# Mutational analysis of a minibinder against a bacterial DUF664 domain-containing protein

The starting design is a 68-residue, three-helix minibinder that lays its first helix across a histidine-rich surface of its target, a bacterial DUF664 domain-containing protein. All structures and binding outcomes here are computed predictions, with no assay behind them.

Target sequence: MKPEATTNRRGFIKTTATLATGLTALPAIMMAADRAVEDGIHIIGPKEGFSPQVGTLVSMMNWMRETVLRSVKGMKMEELDYLHDPKSNTIGAMLLHLAATEAYYQGNTFEGLREFKDKAKWSVPMSLGDEGRKIIKGHDLAYYVDILRETREKTLAELRRRDDKWLMTVDPKFFGGQPTNNYCKWFHVVEHESNHNGQIKWIKGRLPGAAGGGD

Starting design: SDFDDEDSDDYENVRMFFKFFFLDFTGSGDDEEFDKYMKEFLKYAKENGAKDADDAESLMYRFIEEFI

This is the structural model for those sequences.
């Protein structure tokens, strides 16, 4: 059974034009009804347009990505390029690394690849280090956010075509040489973003001027 | 196959996964530090009976927890 990529599974069309018909049509009631219809960044579970477990994964991906974007909101190029230690990774490099990791799992889970499909594009963002510091700099926040968004849009387009059976499909030897399903691989993408977001926040607290209060 | 042969696909896979977890665990961009731990990891894996890339990969978390 293949999921329908264009199906309106719930059979409902959102109502957006009821503002003039009384108190029950007020914008606040309409916004509350939208949230009660299972949308919102704090709802973990099935999503319209995805099979149930795929949609649940997507809901987790959405939460974590929102948290990352919050951490870096409004950052200037100088903050994104900041090296708190000469051998550290910058926040900008870490953002690009998140996209590289997602791109690796696109190739691995959607196409069965054991390496990057576009090695020239992703090798440095994946490895970081000396070459990352040399190459990944001089970009504003929109550069990184646009790459993150573009990469995620490709993931979501593919996930709309997949079902829970695919999600449970097992690679017999992956993490730790052990059986690993696609669900685990993509949950690792979520967990990986969370982990690096913690590192980003640590660097953010140490940007020039961040400790200005009381010191 | 020979996961410590730098010209092999198995080495490249083991190195890629070790680098991924090293970066995930440490946040470090220090390539000299990474190369040191990669060398120590390969030695550790062989001393603990790893015969191929899958064996080596199964030992990565233990090595990282014990030595990094």
């Amino acid at each position: 059974m293949k999921p329908e990529a264009t199906t309106n599974r719930r059979g409902f069309i959102k109502t957006t034009a009821t503002l003039a018909t009384g108190l029950t049509a007020l914008p606040a009631i309409m916004m509350a009804a939208d949230r009660a219809v299972e949308d919102g960044i704090h709802i973990i579970g099935p999503k319209e347009g995805f099979s149930p477990q795929v949609g649940t994964l997507v809901s987790m991906m959405n939460w974590m990505r929102e948290t990352v974007l919050r951490s870096v909101k409004g950052m200037k190029m100088e903050e994104l390029d900041y090296l708190h230690d000469p051998k550290s990774n910058t926040i900008g490099a870490m953002l690009l690394h998140l996209a590289a990791t997602e791109a690796y799992y696109q190739g691995n889970t959607f196409e069965g690849l054991r390496e990057f499909k576009d090695k020239a594009k992703w090798s440095v963002p994946m490895s970081l280090g000396d070459e990352g510091r040399k190459i990944i700099k001089g970009h504003d926040l929109a550069y990184y956010v646009d790459i993150l968004r573009e990469t995620r849009e490709k993931t979501l387009a593919e996930l709309r075509r997949r079902d829970d059976k695919w999600l449970m499909t097992v690679d017999p030897k992956f993490f730790g040489g052990q059986p690993t399903n696609n669900y685990c691989k993509w949950f690792h993408v979520v967990e990986h973003e969370s982990n690096h977001n913690g590192q980003i926040k640590w660097i953010k607290g140490r940007l020039p001027g961040a400790a200005g209060g009381g010191d | 196959s020979d996961f410590d042969d730098e010209d092999s696909d198995d080495y490249e896979n083991v190195r890629m996964f070790f680098k991924f977890f090293f970066l995930d665990f440490t946040g470090s961009g220090d390539d000299e530090e990474f190369d040191k731990y990669m060398k120590e990891f390969l030695k550790y894996a062989k001393e603990n009976g790893a015969k191929d890339a899958d064996d080596a990969e199964s030992l990565m978390y233990r090595f990282i927890e014990e030595f990094i």

On binder helix 1, Phe20 sits among target Thr101, Met126, His188 and His192. Around it, Lys19 meets target Ser127, Phe21 meets target Phe175, and Leu23 meets target His97 and Leu128. Binder Asp24 hydrogen-bonds to target Asn195, close to the like charge of target Glu191. Binder residues 27 to 32 add mostly polar contacts with target Lys87, Asn89, Asp130 and Arg133.

## Step 1: Gly29Ser + Ser58Asn

Gly29Ser + Ser58Asn gives a predicted gain and becomes the running best. In the loop after helix 1, Ser29 trades glycine's backbone hydrogen bond with target Lys87 for a bond to target Asn89. On helix 3, where serine only grazes the surface, Asn58 hydrogen-bonds to target Arg114 and Gly177 and rests against target Lys173. Either mutation could be responsible.

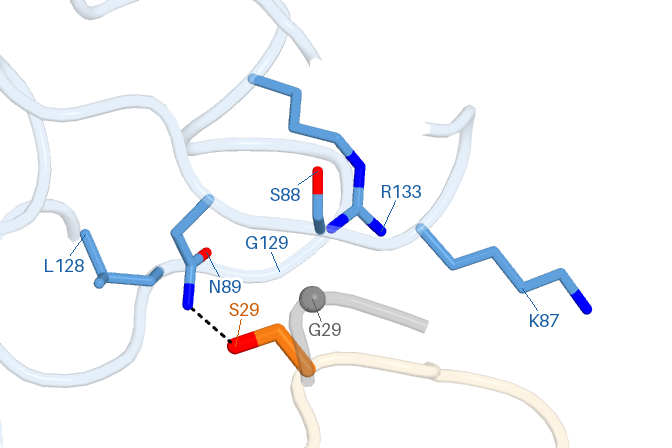
Gly29Ser near target Lys87, Asn89 and Arg133, with the old side chain gray, the new one orange and target residues blue. Here and below, any dashes link polar atoms that lie close in one sampled model; a bond that most other predictions lack is treated as absent in the text.

## Step 2: Phe17Ala + Glu32Ala + Arg62Tyr

Predicted affinity falls sharply with Phe17Ala + Glu32Ala + Arg62Tyr, and the set is dropped. Ala17 loses the phenyl ring's packing against target Tyr104 and Phe174, plausibly the main cost, since Glu32 only brushes target Lys87. New hydrogen bonds from Tyr62 to target Gly176 and Gln178 do not compensate.

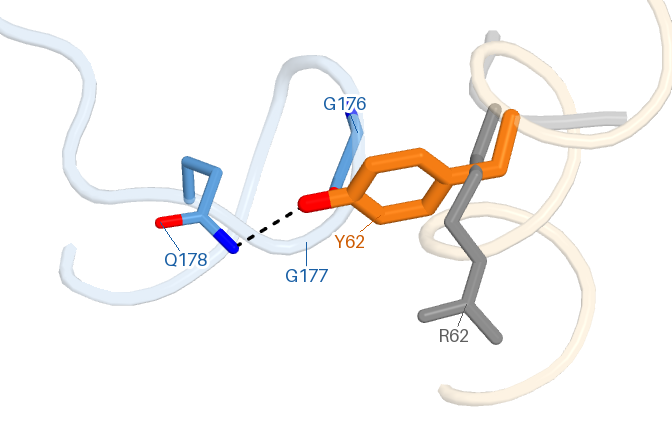
Arg62Tyr beside target Gly176, Gly177 and Gln178.

## Step 3: Phe17Val + Glu32Asn + Asp54Tyr

Phe17Val + Glu32Asn + Asp54Tyr comes out behind the running best in the prediction. Val17 reaches target Tyr104 but not Phe174, and Asn32 makes no lasting contact. Tyr54 lies against target Arg114 without aspartate's salt bridge, and binder Asp30 loses its bridge to target Lys87. Reduced packing and charge pairing may both contribute.

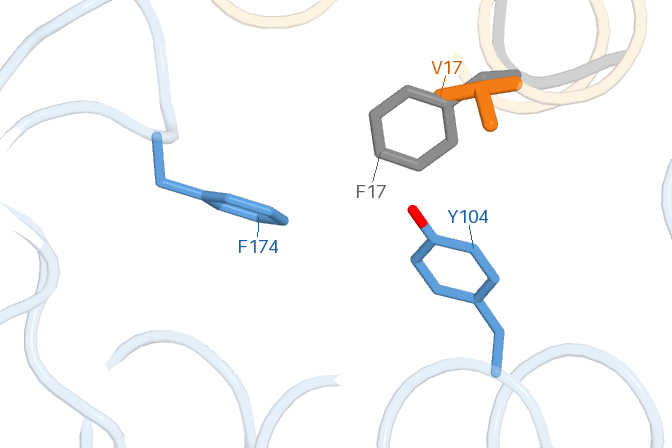
Phe17Val with target Tyr104 and Phe174.

## Step 4: Gly27Lys + Asp54Pro + Arg62Val

Gly27Lys + Asp54Pro + Arg62Val is predicted to be severely damaging and is discarded. The variant cannot be placed reliably, so its contacts are unknown. Gly27 and Arg62 scarcely touch the target beforehand, whereas Asp54 pairs with target Arg114. Proline might distort helix 3, and replacing glycine might strain the loop.

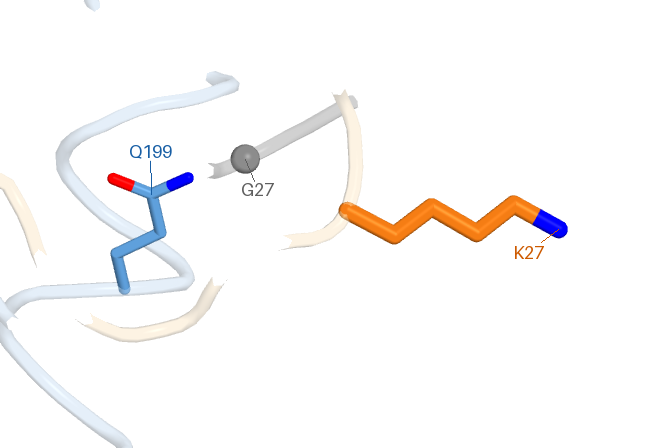
Gly27Lys near target Gln199, with the variant laid onto the earlier design's pose.

## Step 5: Met16Tyr + Phe20Tyr

A large predicted loss follows Met16Tyr + Phe20Tyr, leaving the running best in place. Flexible Met16 fits against target Phe116, Ser123 and Met126, of which Tyr16 retains only Ser123. Tyr20 preserves phenylalanine's packing and adds a hydrogen bond to target His188. Poorer fit at position 16, or the cost of burying a hydroxyl at 20, could outweigh that bond.

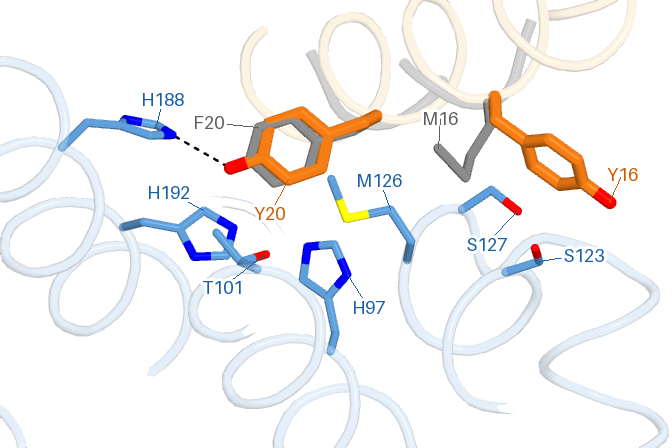
Met16Tyr and Phe20Tyr among target His97, Ser123, Met126, His188 and His192.

## Step 6: Leu23Asn + Lys51Glu + Asn58Ser

The Leu23Asn + Lys51Glu + Asn58Ser variant is predicted to bind more weakly and is not kept. Asn23 exchanges leucine's packing against target His97 and His196 for a hydrogen bond to the backbone of target Ser127, probably a poor trade of nonpolar contact. Ser58 loses the bond to target Arg114, as binder Glu57 loses its salt bridge there. Position 51 stays off the interface.

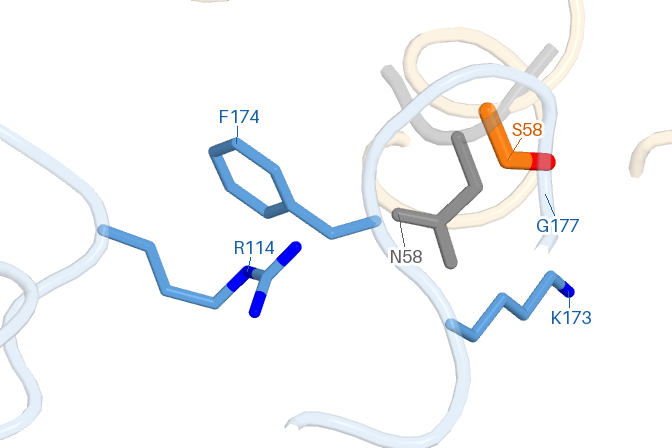
Asn58Ser near target Arg114, Lys173 and Gly177.

## Step 7: Phe17Ile + Asn58Ser

Phe17Ile + Asn58Ser is predicted to be tolerated, about matching the running best without replacing it. Ile17 keeps target Tyr104 but releases Phe174, suggesting that an aromatic ring is dispensable here. Binder residues 57 and 58 lose their bonds to target Arg114, perhaps offset by a new salt bridge from binder Asp55 to target Lys173.

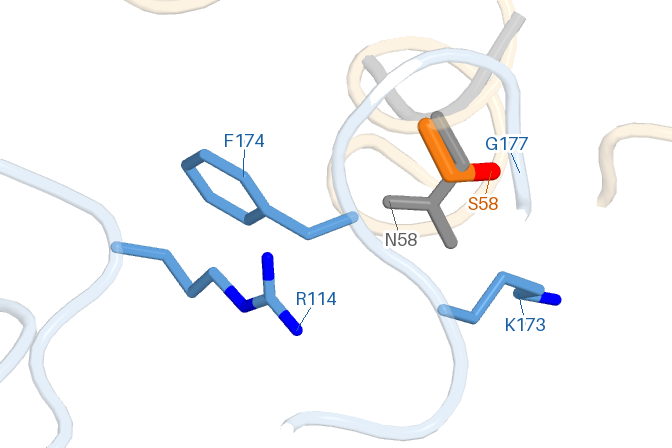
Asn58Ser with target Arg114, Lys173, Phe174 and Gly177.

## Step 8: Asp24Gln + Glu57Asp

Predicted affinity falls with Asp24Gln + Glu57Asp, so neither is retained. Gln24 removes the like-charge pairing with target Glu191 and hydrogen-bonds to it and to target His188, but abandons target Asn195. The shorter Asp57 no longer reaches target Arg114, which also loses contact with binder Asp54 and Asn58. Either site could account for the decline.

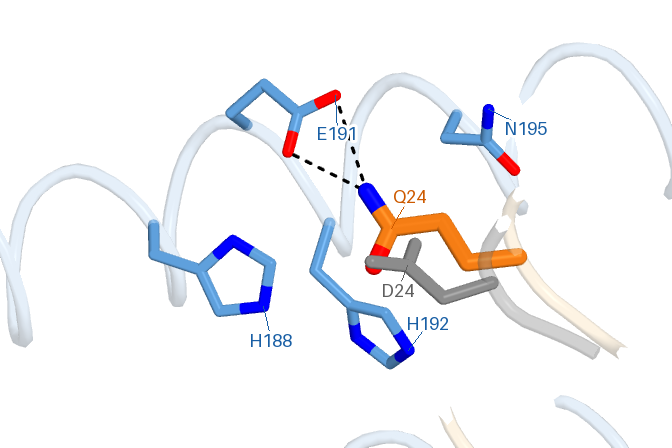
Asp24Gln among target His188, Glu191, His192 and Asn195.

## Step 9: Asn13Asp + Ser29Tyr + Asp30Glu

Asn13Asp + Ser29Tyr + Asp30Glu comes out far behind in the prediction and is dropped. In the running best, Asn13 bonds to the backbone of target Arg114, Ser29 to target Asn89, and Asp30 to target Lys87. Bulkier loop residues may disrupt this polar fit, but no dependable model of the complex is available to show it.

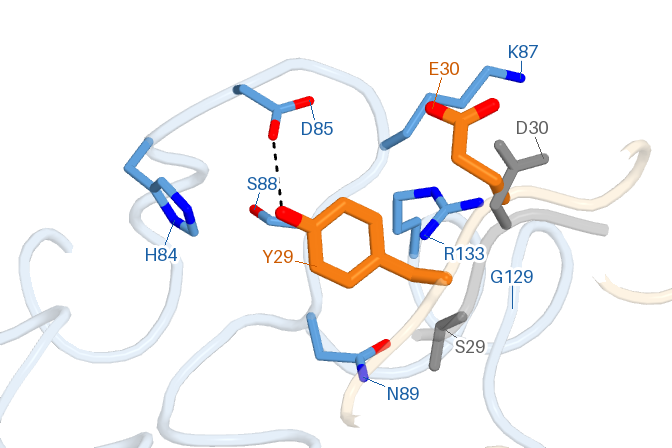
Ser29Tyr and Asp30Glu near target Lys87, Asn89 and Arg133.

## Step 10: Met16Asn + Lys19Ile + Asp31Gln

Met16Asn + Lys19Ile + Asp31Gln brings a steep predicted loss and is set aside. The mutations replace methionine's nonpolar surface, the lysine lying against target Ser127, and the aspartate bonded to the backbone of target Asp130. The variant's placement is too uncertain to tell which matters most.

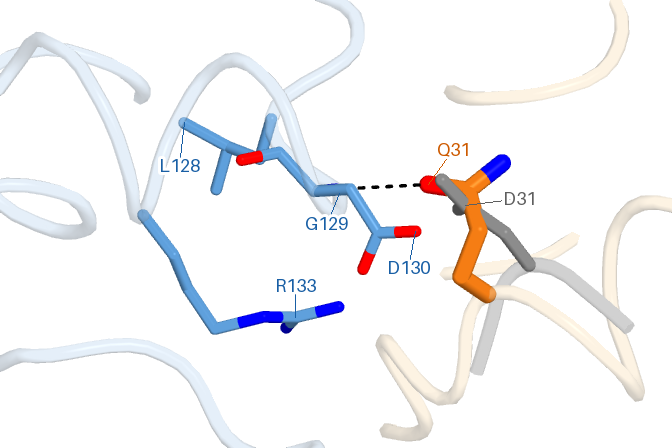
Asp31Gln beside target Gly129, Asp130 and Arg133.

## Step 11: Asn13His + Phe20Thr + Asp24Asn

With Asn13His + Phe20Thr + Asp24Asn, the design is predicted to bind more weakly than the running best. His13 preserves the bond to target Arg114, while Asn24 switches from target Asn195 to His192 and His196. Small, polar Thr20 holds target Met126 but loses His97, Thr101 and His192, and binder Phe21 leaves target Phe175. The lost aromatic packing is a likely cause.

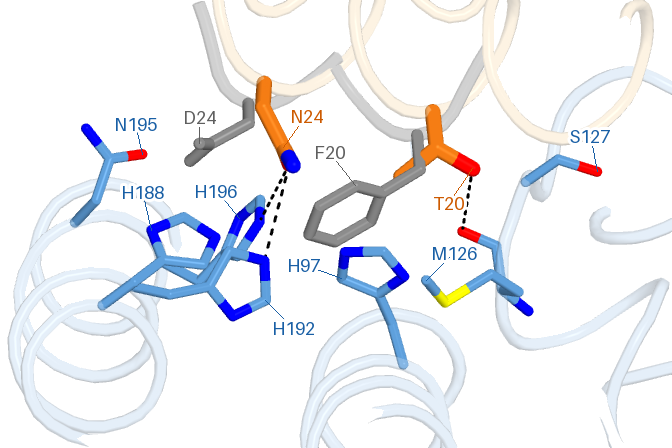
Phe20Thr and Asp24Asn among target His97, Met126, His192, Asn195 and His196.

## Step 12: Phe17Tyr + Leu23Lys + Glu57Arg

Phe17Tyr + Leu23Lys + Glu57Arg is predicted to be highly damaging and is discarded. Tyr17 keeps only target Tyr104, and Lys23 leaves target His97 and His196 for Ser127. Arg57 replaces a salt bridge to target Arg114 with a like charge in marginal contact. Both new positive charges appear poorly matched to their surroundings.

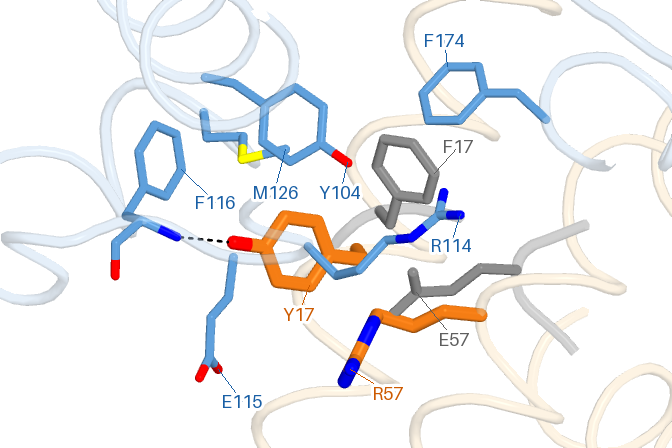
Phe17Tyr and Glu57Arg near target Tyr104, Arg114 and Phe174.

## Step 13: Glu40Arg + Asn58Ser

Glu40Arg + Asn58Ser yields a predicted loss, and the running best stands. Target Arg114 loses its hydrogen bond from binder position 58 and its salt bridges with binder Asp54 and Glu57. Position 40, on helix 2, has no stable target contact in either form, so the contacts leave its role unexplained.

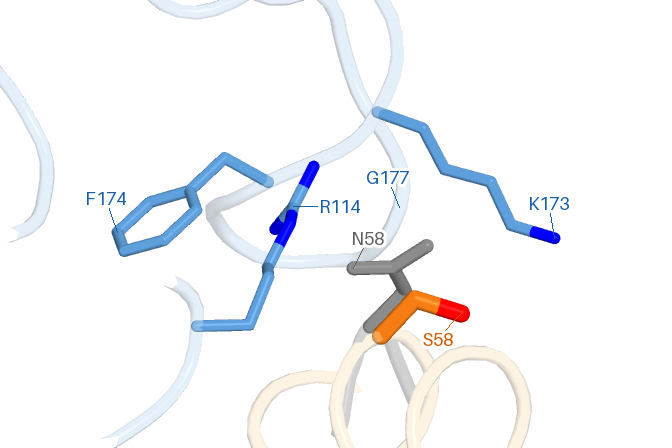
Asn58Ser alongside target Arg114, Lys173 and Gly177.

## Step 14: Phe17Arg + Asp31Arg + Asp54Pro

Predicted affinity falls steeply with Phe17Arg + Asp31Arg + Asp54Pro, which is not kept. No reliable bound arrangement emerges. Possible causes include a charge where phenylalanine meets target Tyr104 and Phe174, added bulk beside target Gly129 and Asp130, and a helix proline replacing a partner of target Arg114.

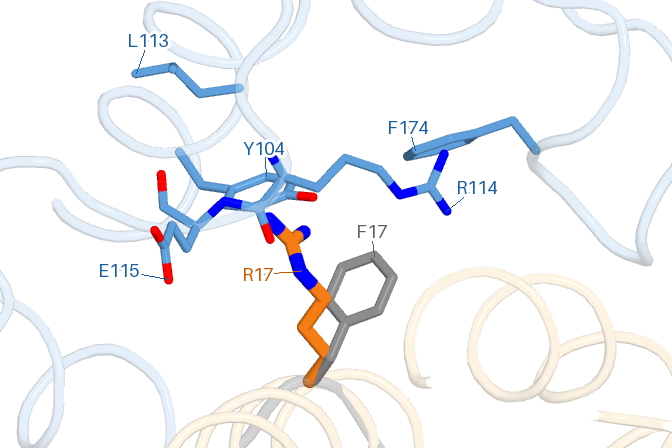
Phe17Arg near target Tyr104, Arg114 and Phe174, with the variant superposed on the earlier design's pose.

## Step 15: Val14Ile + Phe17Ile + Asn58Ser

The Val14Ile + Phe17Ile + Asn58Ser variant is predicted to bind more tightly and becomes the running best. Ile17 rests on target Tyr104 alone, Ser58 only skims the surface, and binder Asp54 leaves target Arg114. Meanwhile, binder Asp24 gains a hydrogen bond to target His188, and binder Tyr61 settles against target Phe174 and Gly176.

Only Val14Ile separates this variant from that of step 7, so it accounts for the advantage in this background. Neither residue at position 14 contacts the target steadily. The effect is presumably indirect, perhaps through the extra carbon adjusting how the binder's helices pack.

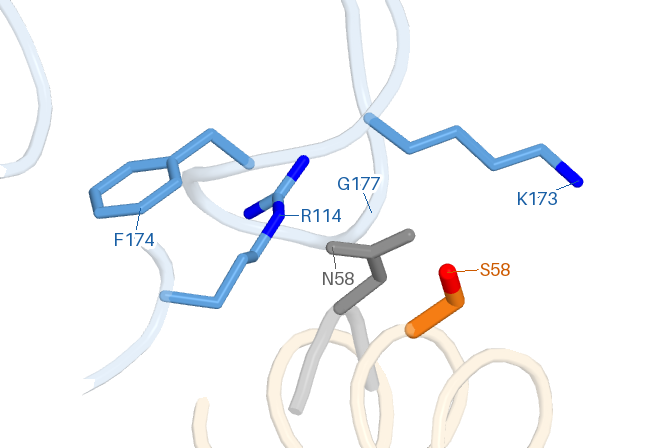
Asn58Ser shown with target Arg114, Lys173, Phe174 and Gly177.

## Step 16: Asp54Ser + Ser58Asn

Asp54Ser + Ser58Asn leaves predicted affinity essentially unchanged and is not adopted. Position 54 is off the interface before and after. Asn58 moves against target Lys173 and binder Tyr61 adds target Phe175, apparently contributing little.

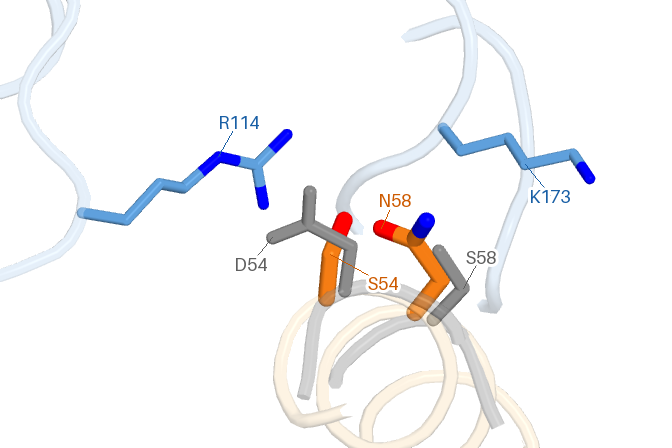
Asp54Ser and Ser58Asn near target Arg114 and Lys173.

## The final design and what the target favors

The best design overall comes from step 15 and is predicted to bind far more tightly than the start. It carries Val14Ile + Phe17Ile + Gly29Ser, with position 58 back at its original serine.

Final design: SDFDDEDSDDYENIRMIFKFFFLDFTGSSDDEEFDKYMKEFLKYAKENGAKDADDAESLMYRFIEEFI

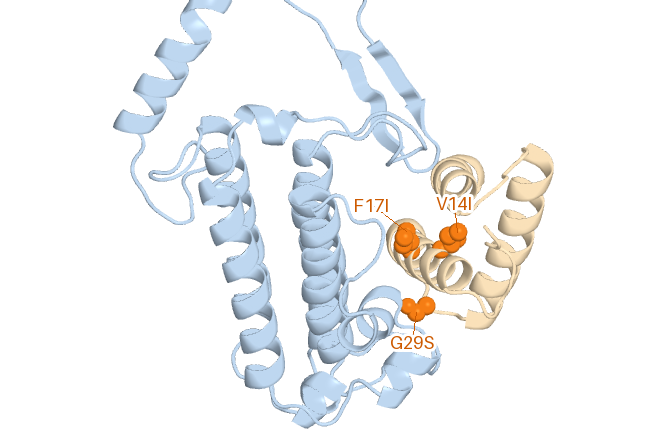
The final complex, with the target pale blue, the binder pale orange and side chains that differ from the start as orange spheres.

The predictions favor a nonpolar face on binder helix 1: Phe20 and Leu23 against the target's histidine-rich patch, flexible Met16 against target Phe116 and Met126, isoleucine or phenylalanine at 17 against target Tyr104, and Phe21 against target Phe175. Isoleucine is preferred to valine at binder position 14, away from the target.

Around this face, they favor compact polar side chains and matched charges: Asp24 for target His188 and Asn195, Ser29 for target Asn89, Asp30 for target Lys87, and the longer Glu57 for target Arg114. Binder Asn13 and Asp31 bond to the target backbone, and Tyr61 covers the target loop at Phe174. Binder positions 54 and 58 tolerate small polar alternatives in the final design.

The predictions disfavor small or polar replacements on the nonpolar face, bulky residues in the loop after helix 1, proline at 54, and positive charge at 17, 23 or 57. Because these mutations come in combinations, each caution is an inference. Across the variants, extra hydrogen bonds repeatedly fail to make up for lost nonpolar packing.